# Nanobody mutations against a peptidylprolyl isomerase

Target, a peptidylprolyl isomerase: MADKIKCSHILVKKQGEALAVQERLKAGEKFGKLAKELSIDGGSAKRDGSLGYFGRGKMVKPFEDAAFRLQVGEVSEPVKSEFGYHVIKRLG

Starting nanobody (numbered sequentially along the chain): QVQLQESGGGLVQPGGSLRLSCAASGSTIIHSDLGWYRQPPGKQREWVATIDIFARTEYADSVKGRFAISRDNAKNTVYLQMNDLKPEDTAVYYCNADGKKGESWGQGTQVTVSS

Modelled complex:
Amino acid sequence: MADKIKCSHILVKKQGEALAVQERLKAGEKFGKLAKELSIDGGSAKRDGSLGYFGRGKMVKPFEDAAFRLQVGEVSEPVKSEFGYHVIKRLG
Amino acid sequence: QVQLQESGGGLVQPGGSLRLSCAASGSTIIHSDLGWYRQPPGKQREWVATIDIFARTEYADSVKGRFAISRDNAKNTVYLQMNDLKPEDTAVYYCNADGKKGESWGQGTQVTVSS
């Protein structure tokens, strides 16, 4: 199990919006472009959704649990947190 | 756009402490990266600390271990706890919010560290 992982995310307010992001990703749209377009996390959105490397204890629990279950290259189902719904991609 | 107002600056002796507050209004900070910057006399504005939506923090080397940034989303406020202050910490301190709708800056609060 890696001590630190690298992820990007797209954060939206509603579950339906997160499901639509998933469908657009499956259709071949680029994760970073969708993050810039749709993510309400304004800081990471400007960086193609990038959150950099992080270990456990750094993110809210639902995000952390989902992110650490991903294989490199994998995109999560929508993950609810106090901030909204995350679509997470593991990069490293 | 969020509107930002700093407070808590003042005159303090070397080794002292101050806590800066930055109250946000107009919109919530929950989805914004927040930061503190400072402008020493006669110098360019420099980065001090950042806190993201997950409350992950980063600090400039010059303040690491002495300053602590925090956020209180319920009060729509970001803080900078400054301990073990040194004369080189003298500056106007600005808070910053960087969200989907762009960056916002406060007007600044003066911190003067003098014996």
């Amino acid at each position: 199990m890696a001590d630190k992982i690298k992820c990007s995310h797209i954060l939206v307010k509603k579950q339906g919006e997160a499901l639509a992001v998933q469908e657009r990703l499956k259709a071949g749209e680029k994760f970073g472009k969708l993050a810039k377009e749709l993510s309400i996390d304004g800081g990471s959105a400007k960086r193609d959704g990038s959150l950099g490397y992080f270990g456990r204890g750094k993110m809210v629990k639902p995000f952390e649990d989902a992110a650490f279950r991903l294989q490199v290259g994998e995109v999560s189902e929508p993950v609810k947190s106090e901030f909204g719904y995350h679509v997470i991609k593991r990069l490293g | 756009q969020v509107q930002l107002q700093e407070s808590g600056g003042g005159l303090v002796q070397p080794g002292g402490s101050l806590r800066l507050s930055c109250a946000a209004s107009g919109s919530t900070i929950i989805h914004s990266d927040l930061g503190w910057y400072r402008q020493p006399p006669g110098k360019q504005r420099e980065w001090v600390a950042t806190i993201d939506i997950f409350a992950r923090t980063e600090y400039a080397d010059s303040v690491k271990g002495r300053f602590a940034i925090s956020r209180d989303n319920a009060k729509n406020t970001v803080y900078l706890q400054m301990n073990d202050l040194k004369p080189e910490d003298t500056a106007v301190y600005y808070c910053n919010a960087d969200g989907k709708k762009g960056e916002s800056w406060g007007q600044g609060t003066q911190v003067t560290v003098s014996s």

All structures and binding effects described here were predicted, not measured.

## Phe54→Ile

With Phe54→Ile in CDR2, the nanobody was predicted to bind far more weakly than the starting design. Phe54 had packed into a largely hydrophobic pocket formed by the target's His9, Leu51, Met59, Val60, Phe63, Phe83 and His86. The mutant could not be placed reliably on the target, perhaps because a short, branched side chain could not fill the space of a flat ring.

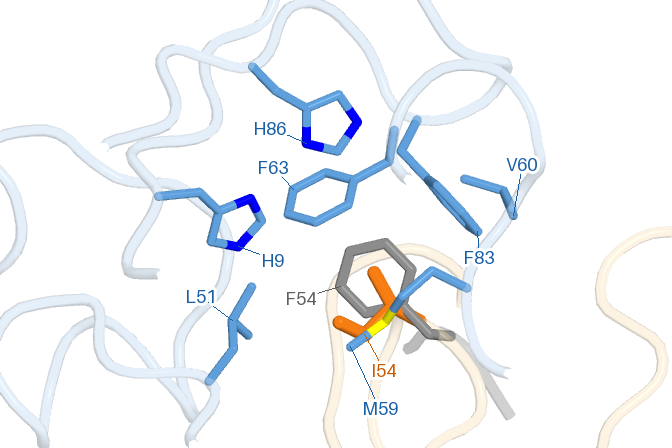
Phe54→Ile near target His9, Met59, Phe63 and Phe83, with the old side chain gray, the new one orange and target residues blue. The close-ups each come from a single predicted structure, whose polar contacts are dashed; only those that persist from model to model count as bonds in the text.

## Asp33→Asn and Phe54→Trp

Together, Asp33→Asn in CDR1 and Phe54→Trp lowered predicted affinity. Asn33 removed a negative charge near target Asp41 and only grazed that residue and Gly43. Trp54 kept every pocket contact except Val60. The larger ring may have fitted less well, but the two effects were not separated.

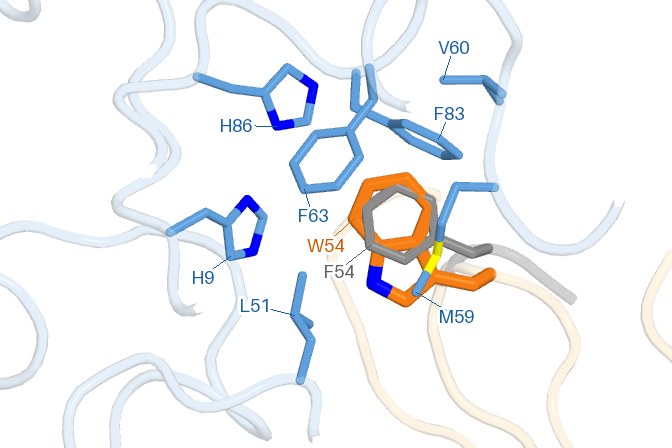
Phe54→Trp among target His9, Leu51, Met59, Val60, Phe63, Phe83 and His86.

## His31→Tyr

His31→Tyr in CDR1 was predicted to improve binding, and this mutant became the working design. Like histidine, Tyr31 packed against target Ile40 and Phe83 and hydrogen-bonded to the Phe83 backbone. It also reached target Leu11 and formed a backbone-to-backbone hydrogen bond with Gly42, while binder Gly99 gained a backbone hydrogen bond to target Lys46. The larger ring probably covered this hydrophobic patch more fully.

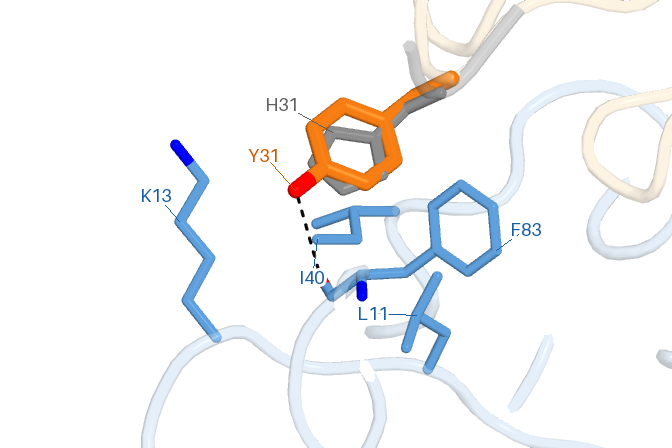
His31→Tyr beside target Leu11, Lys13, Ile40 and Phe83.

## Ser32→Asp

Ser32→Asp in CDR1 left predicted affinity essentially unchanged and was not kept. Neither side chain made lasting contact with the target, which may explain why the added charge was tolerated.

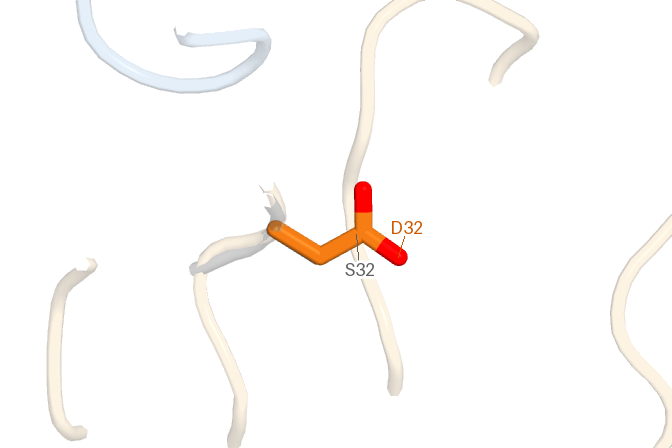
Ser32→Asp, with no target residue near enough to be drawn.

## Ile53→Phe

The Ile53→Phe mutant, altered in CDR2, was expected to be a much weaker binder than the working design. Ile53 had rested against target Asp41, whereas Phe53 also reached Leu11 and Phe83. However, binder Tyr31 and Phe54 both lost their packing against Phe83. The new ring apparently gained its contacts by displacing two more useful ones.

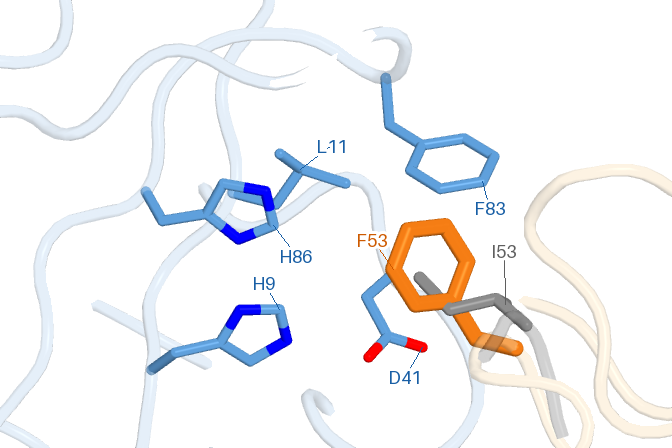
Ile53→Phe near target His9, Leu11, Asp41, Phe83 and His86.

## Asp33→Gly and Asp98→Gly

Combining Asp33→Gly with Asp98→Gly in CDR3 was strongly disfavored by the calculation. In the working design, Asp33 formed a salt bridge with target Arg47 despite lying near Asp41, and Asp98 formed one with Lys46. No dependable model of the mutant complex emerged. Two glycines may have left the loops too flexible while offering no replacement contacts, although neither was tested alone.

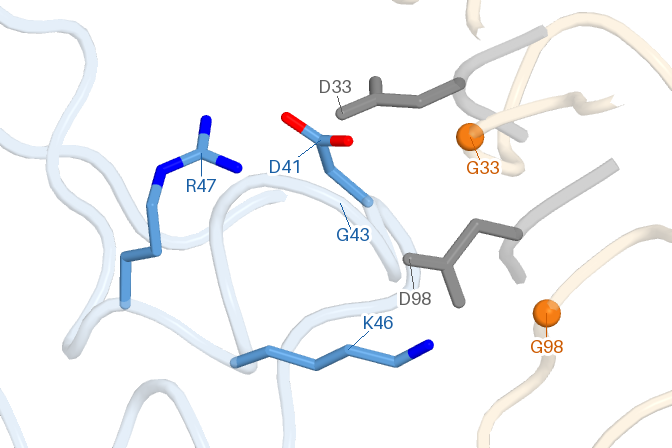
Asp33→Gly and Asp98→Gly near target Asp41, Gly43, Lys46 and Arg47.

## Tyr31→Arg and Phe54→Tyr

Predicted affinity was far lower when Tyr31→Arg was paired with Phe54→Tyr. The binding mode became uncertain, so new contacts could not be assigned. Arginine would bring a charge to the target's Leu11, Ile40 and Phe83 patch, and tyrosine a hydroxyl to the hydrophobic pocket. Either could have been responsible.

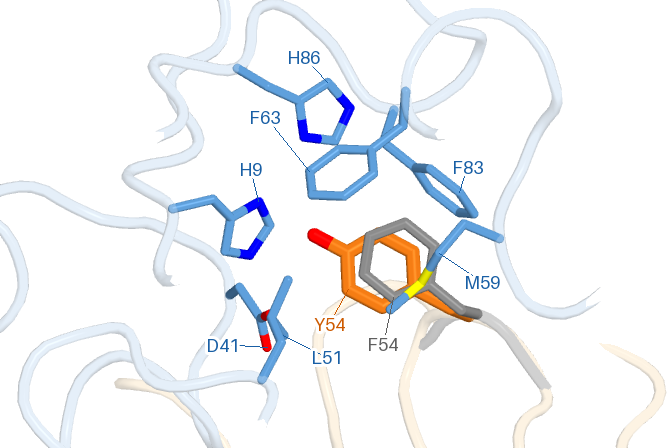
Phe54→Tyr laid onto the earlier design's pose, near target His9, Asp41, Met59, Phe63 and His86.

## Phe54→Arg

Phe54→Arg was predicted to impair binding severely. The mutant had no well-defined position on the target. Replacing the ring with a flexible, charged chain would sacrifice aromatic packing, and burying that charge among target Leu51, Met59, Val60 and Phe63 would probably be costly.

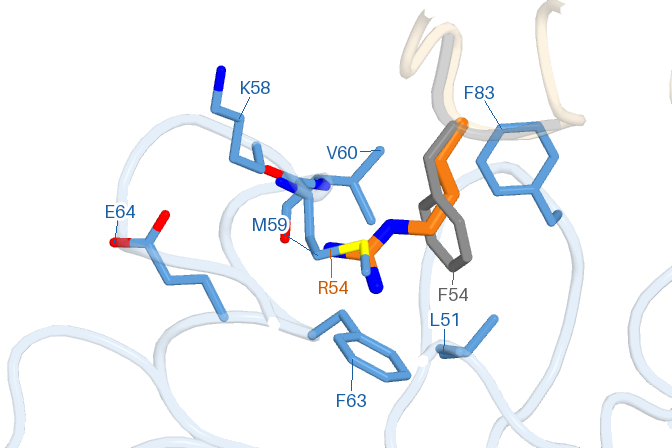
Phe54→Arg laid onto the earlier design's pose, near target Leu51, Lys58, Met59, Phe63 and Glu64.

## Ile30→Lys and Asp33→Thr

The CDR1 mutant carrying Ile30→Lys and Asp33→Thr was predicted to bind more tightly, and both mutations entered the working design. Lys30 preserved the packing of Ile30 against target Phe83 and added a hydrogen bond to the Glu82 backbone, as its hydrocarbon stem and polar tip would allow. Thr33 only brushed target Gly43, giving up both the Arg47 salt bridge and the like-charge approach to Asp41. The new hydrogen bond, relief of repulsion or both may have helped.

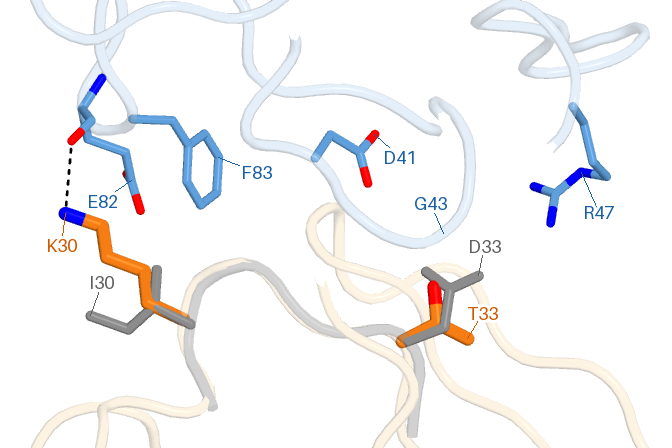
Ile30→Lys and Asp33→Thr near target Asp41, Gly43, Arg47, Glu82 and Phe83.

## Arg56→Val

Arg56→Val in CDR2 gave a mutant expected to be a weaker binder. Arg56 had packed against target Leu51 and Met59 and hydrogen-bonded to the Leu51 backbone. Val56 lay against Lys58 and Met59 and lost Leu51 entirely. This edge of the pocket seemed to suit a long side chain that could donate a hydrogen bond.

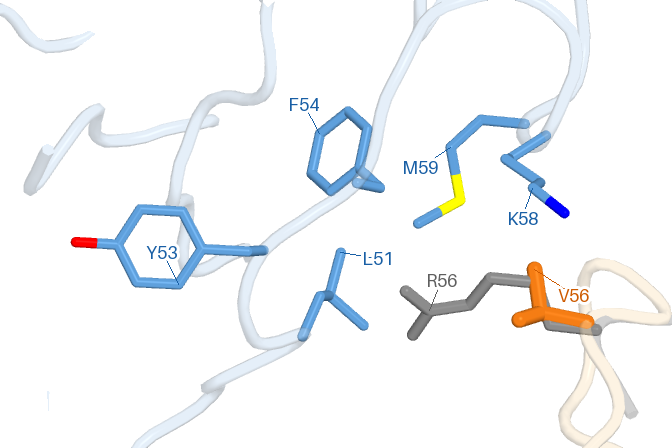
Binder Arg56→Val near target Leu51, Tyr53, Phe54, Lys58 and Met59.

## Asp98→Ile

Asp98→Ile was favored by the calculation and was carried forward in the working design. The salt bridge to target Lys46 gave way to packing against the same residue, and binder Lys100 gained packing against target Ile40. An exposed salt bridge can contribute little because both charges are already well solvated, so nonpolar contact with the lysine's stem may have been worth more.

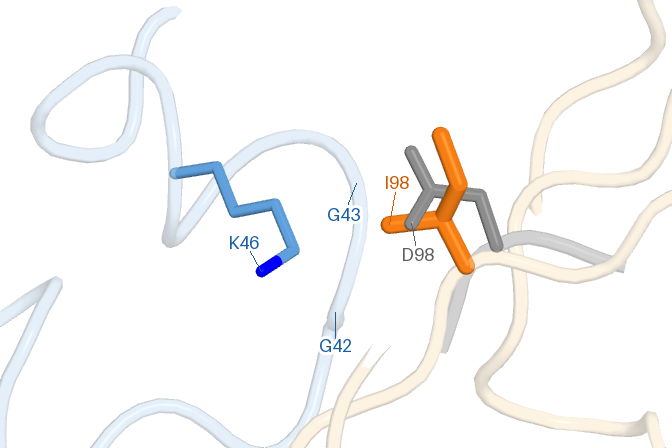
Asp98→Ile beside target Gly42, Gly43 and Lys46.

## Tyr31→Met and Lys100→Glu

Tyr31→Met, together with Lys100→Glu in CDR3, was predicted to impair binding. Met31 still packed against target Leu11, Ile40 and Phe83 but lacked the hydrogen bonds to the Gly42 and Phe83 backbones. Glu100 stayed against target Ile40 but lost the bond to the Glu37 backbone, as expected if a carbonyl there needed a donor. Binder Ile98 gained contact with target Gly42, which apparently did not offset these losses. Neither mutation could be singled out.

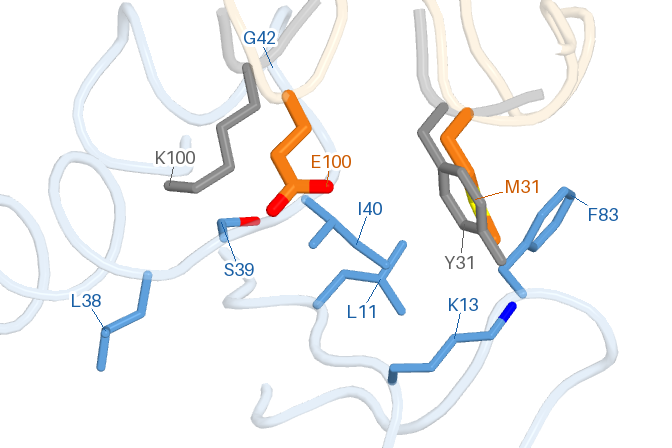
Tyr31→Met and Lys100→Glu near target Leu11, Ser39, Ile40, Gly42 and Phe83.

## Phe54→Gln

After Phe54→Gln, predicted affinity was lower than that of the working design. Gln54 hydrogen-bonded to the target's Val60 backbone but packed only against Met59. Binder Lys100 also exchanged its packing on target Ile40 for a hydrogen bond to the Ser39 backbone. The polar contacts seemed a poor substitute for a filled pocket.

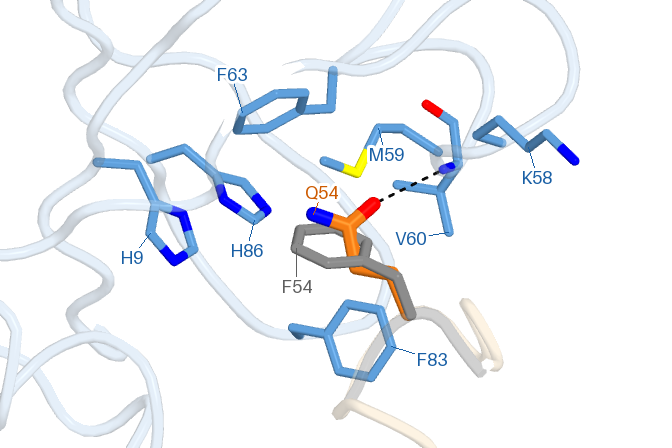
Phe54→Gln near target His9, Met59, Val60, Phe63, Phe83 and His86.

## Phe54→Met and Ala55→Met

The CDR2 double mutant with Phe54→Met and Ala55→Met was predicted to bind much more weakly. Met54 reached target Leu51, Met59, Val60 and Phe63 but missed His9, Phe83 and His86, while position 55 made no persistent contact before or after. Binder Ile53 lost its packing against target Phe83, and binder Lys100 moved from Ile40 to a hydrogen bond with the Ser39 backbone. Losing the pocket's aromatic wall probably contributed.

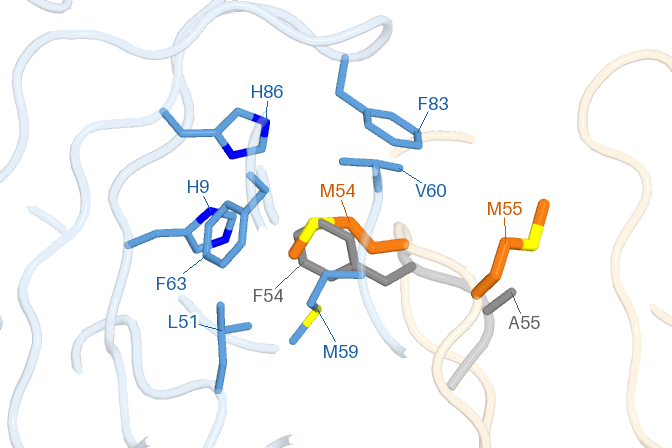
Phe54→Met and Ala55→Met near target His9, Leu51, Met59, Val60, Phe63, Phe83 and His86.

## Phe54→Met

On its own, Phe54→Met was disfavored by the calculation, though less heavily than the preceding pair. Met54 packed only against target Met59 and Phe63, and binder Lys100 again lost contact with target Ile40. Hydrophobicity alone thus appeared insufficient in this pocket. The comparison also suggested that Met55 had carried an extra cost, which its lack of target contacts left unexplained.

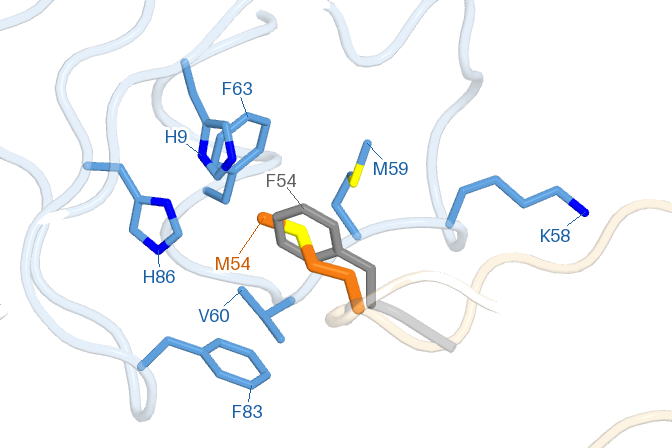
Phe54→Met near target His9, Lys58, Met59, Val60, Phe63, Phe83 and His86.

## Tyr31→Gly and Gly99→Asp

Introducing Tyr31→Gly with Gly99→Asp in CDR3 was predicted to impair binding greatly. Gly31 lost the tyrosine's packing and hydrogen bonds, merely skimming target Ile40 and Asp41. Gly99 had lightly touched target Gly42 and Lys46, and Asp99 retained only the former. Binder Ile98 gained packing against Gly42, and binder Glu103 formed a salt bridge with Lys46. Removal of the ring was a plausible cause of the decline, but it was not tested separately.

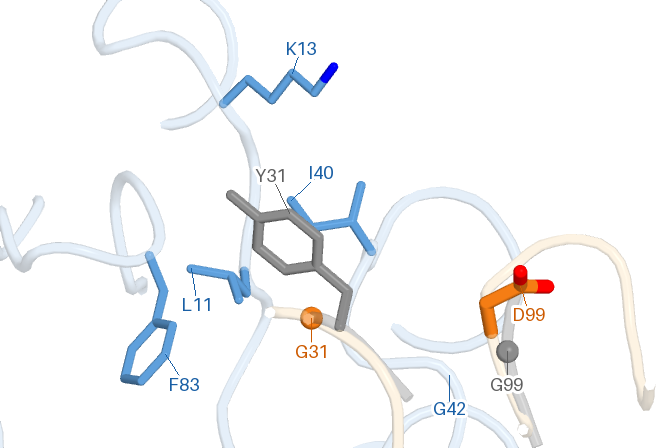
Tyr31→Gly and Gly99→Asp, with target Leu11, Lys13, Ile40, Gly42 and Phe83.

## Final design and target preferences

The best design combined Ile30→Lys, His31→Tyr, Asp33→Thr and Asp98→Ile. It was predicted to bind far more tightly than the starting nanobody, and its interface was modelled with confidence.

Final sequence: QVQLQESGGGLVQPGGSLRLSCAASGSTIKYSTLGWYRQPPGKQREWVATIDIFARTEYADSVKGRFAISRDNAKNTVYLQMNDLKPEDTAVYYCNAIGKKGESWGQGTQVTVSS

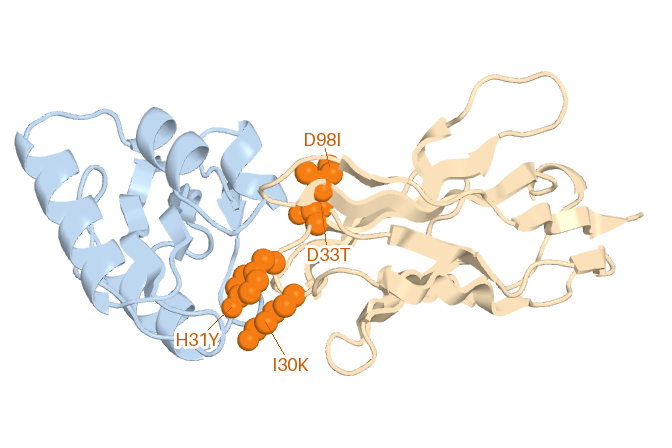
The final complex, with the target pale blue, the binder pale orange and side chains that differ from the start as orange spheres.

The predictions favored two aromatic anchors on the binder: Phe54 in the pocket lined by target His9, Leu51, Met59, Val60, Phe63, Phe83 and His86, and Tyr31 over target Leu11, Ile40 and Phe83. Position 53 was better served by isoleucine than by a ring that competed with both anchors.

Around this core, the favored designs used long hydrogen-bond donors that also packed: Lys30 at target Glu82 and Phe83, Arg56 at Leu51 and Met59, and Lys100 at Glu37 and Ile40. Nonpolar Ile98 was preferred to aspartate beside target Lys46. Neutral Thr33 near target Asp41 was also favored, although it was tested only with Lys30.

Every mutant that replaced binder Phe54 or Tyr31 was disfavored, though several carried a second mutation. The predictions also argued against shortening Arg56 to valine, placing glycine at both positions 33 and 98 and, more tentatively, enlarging Ala55.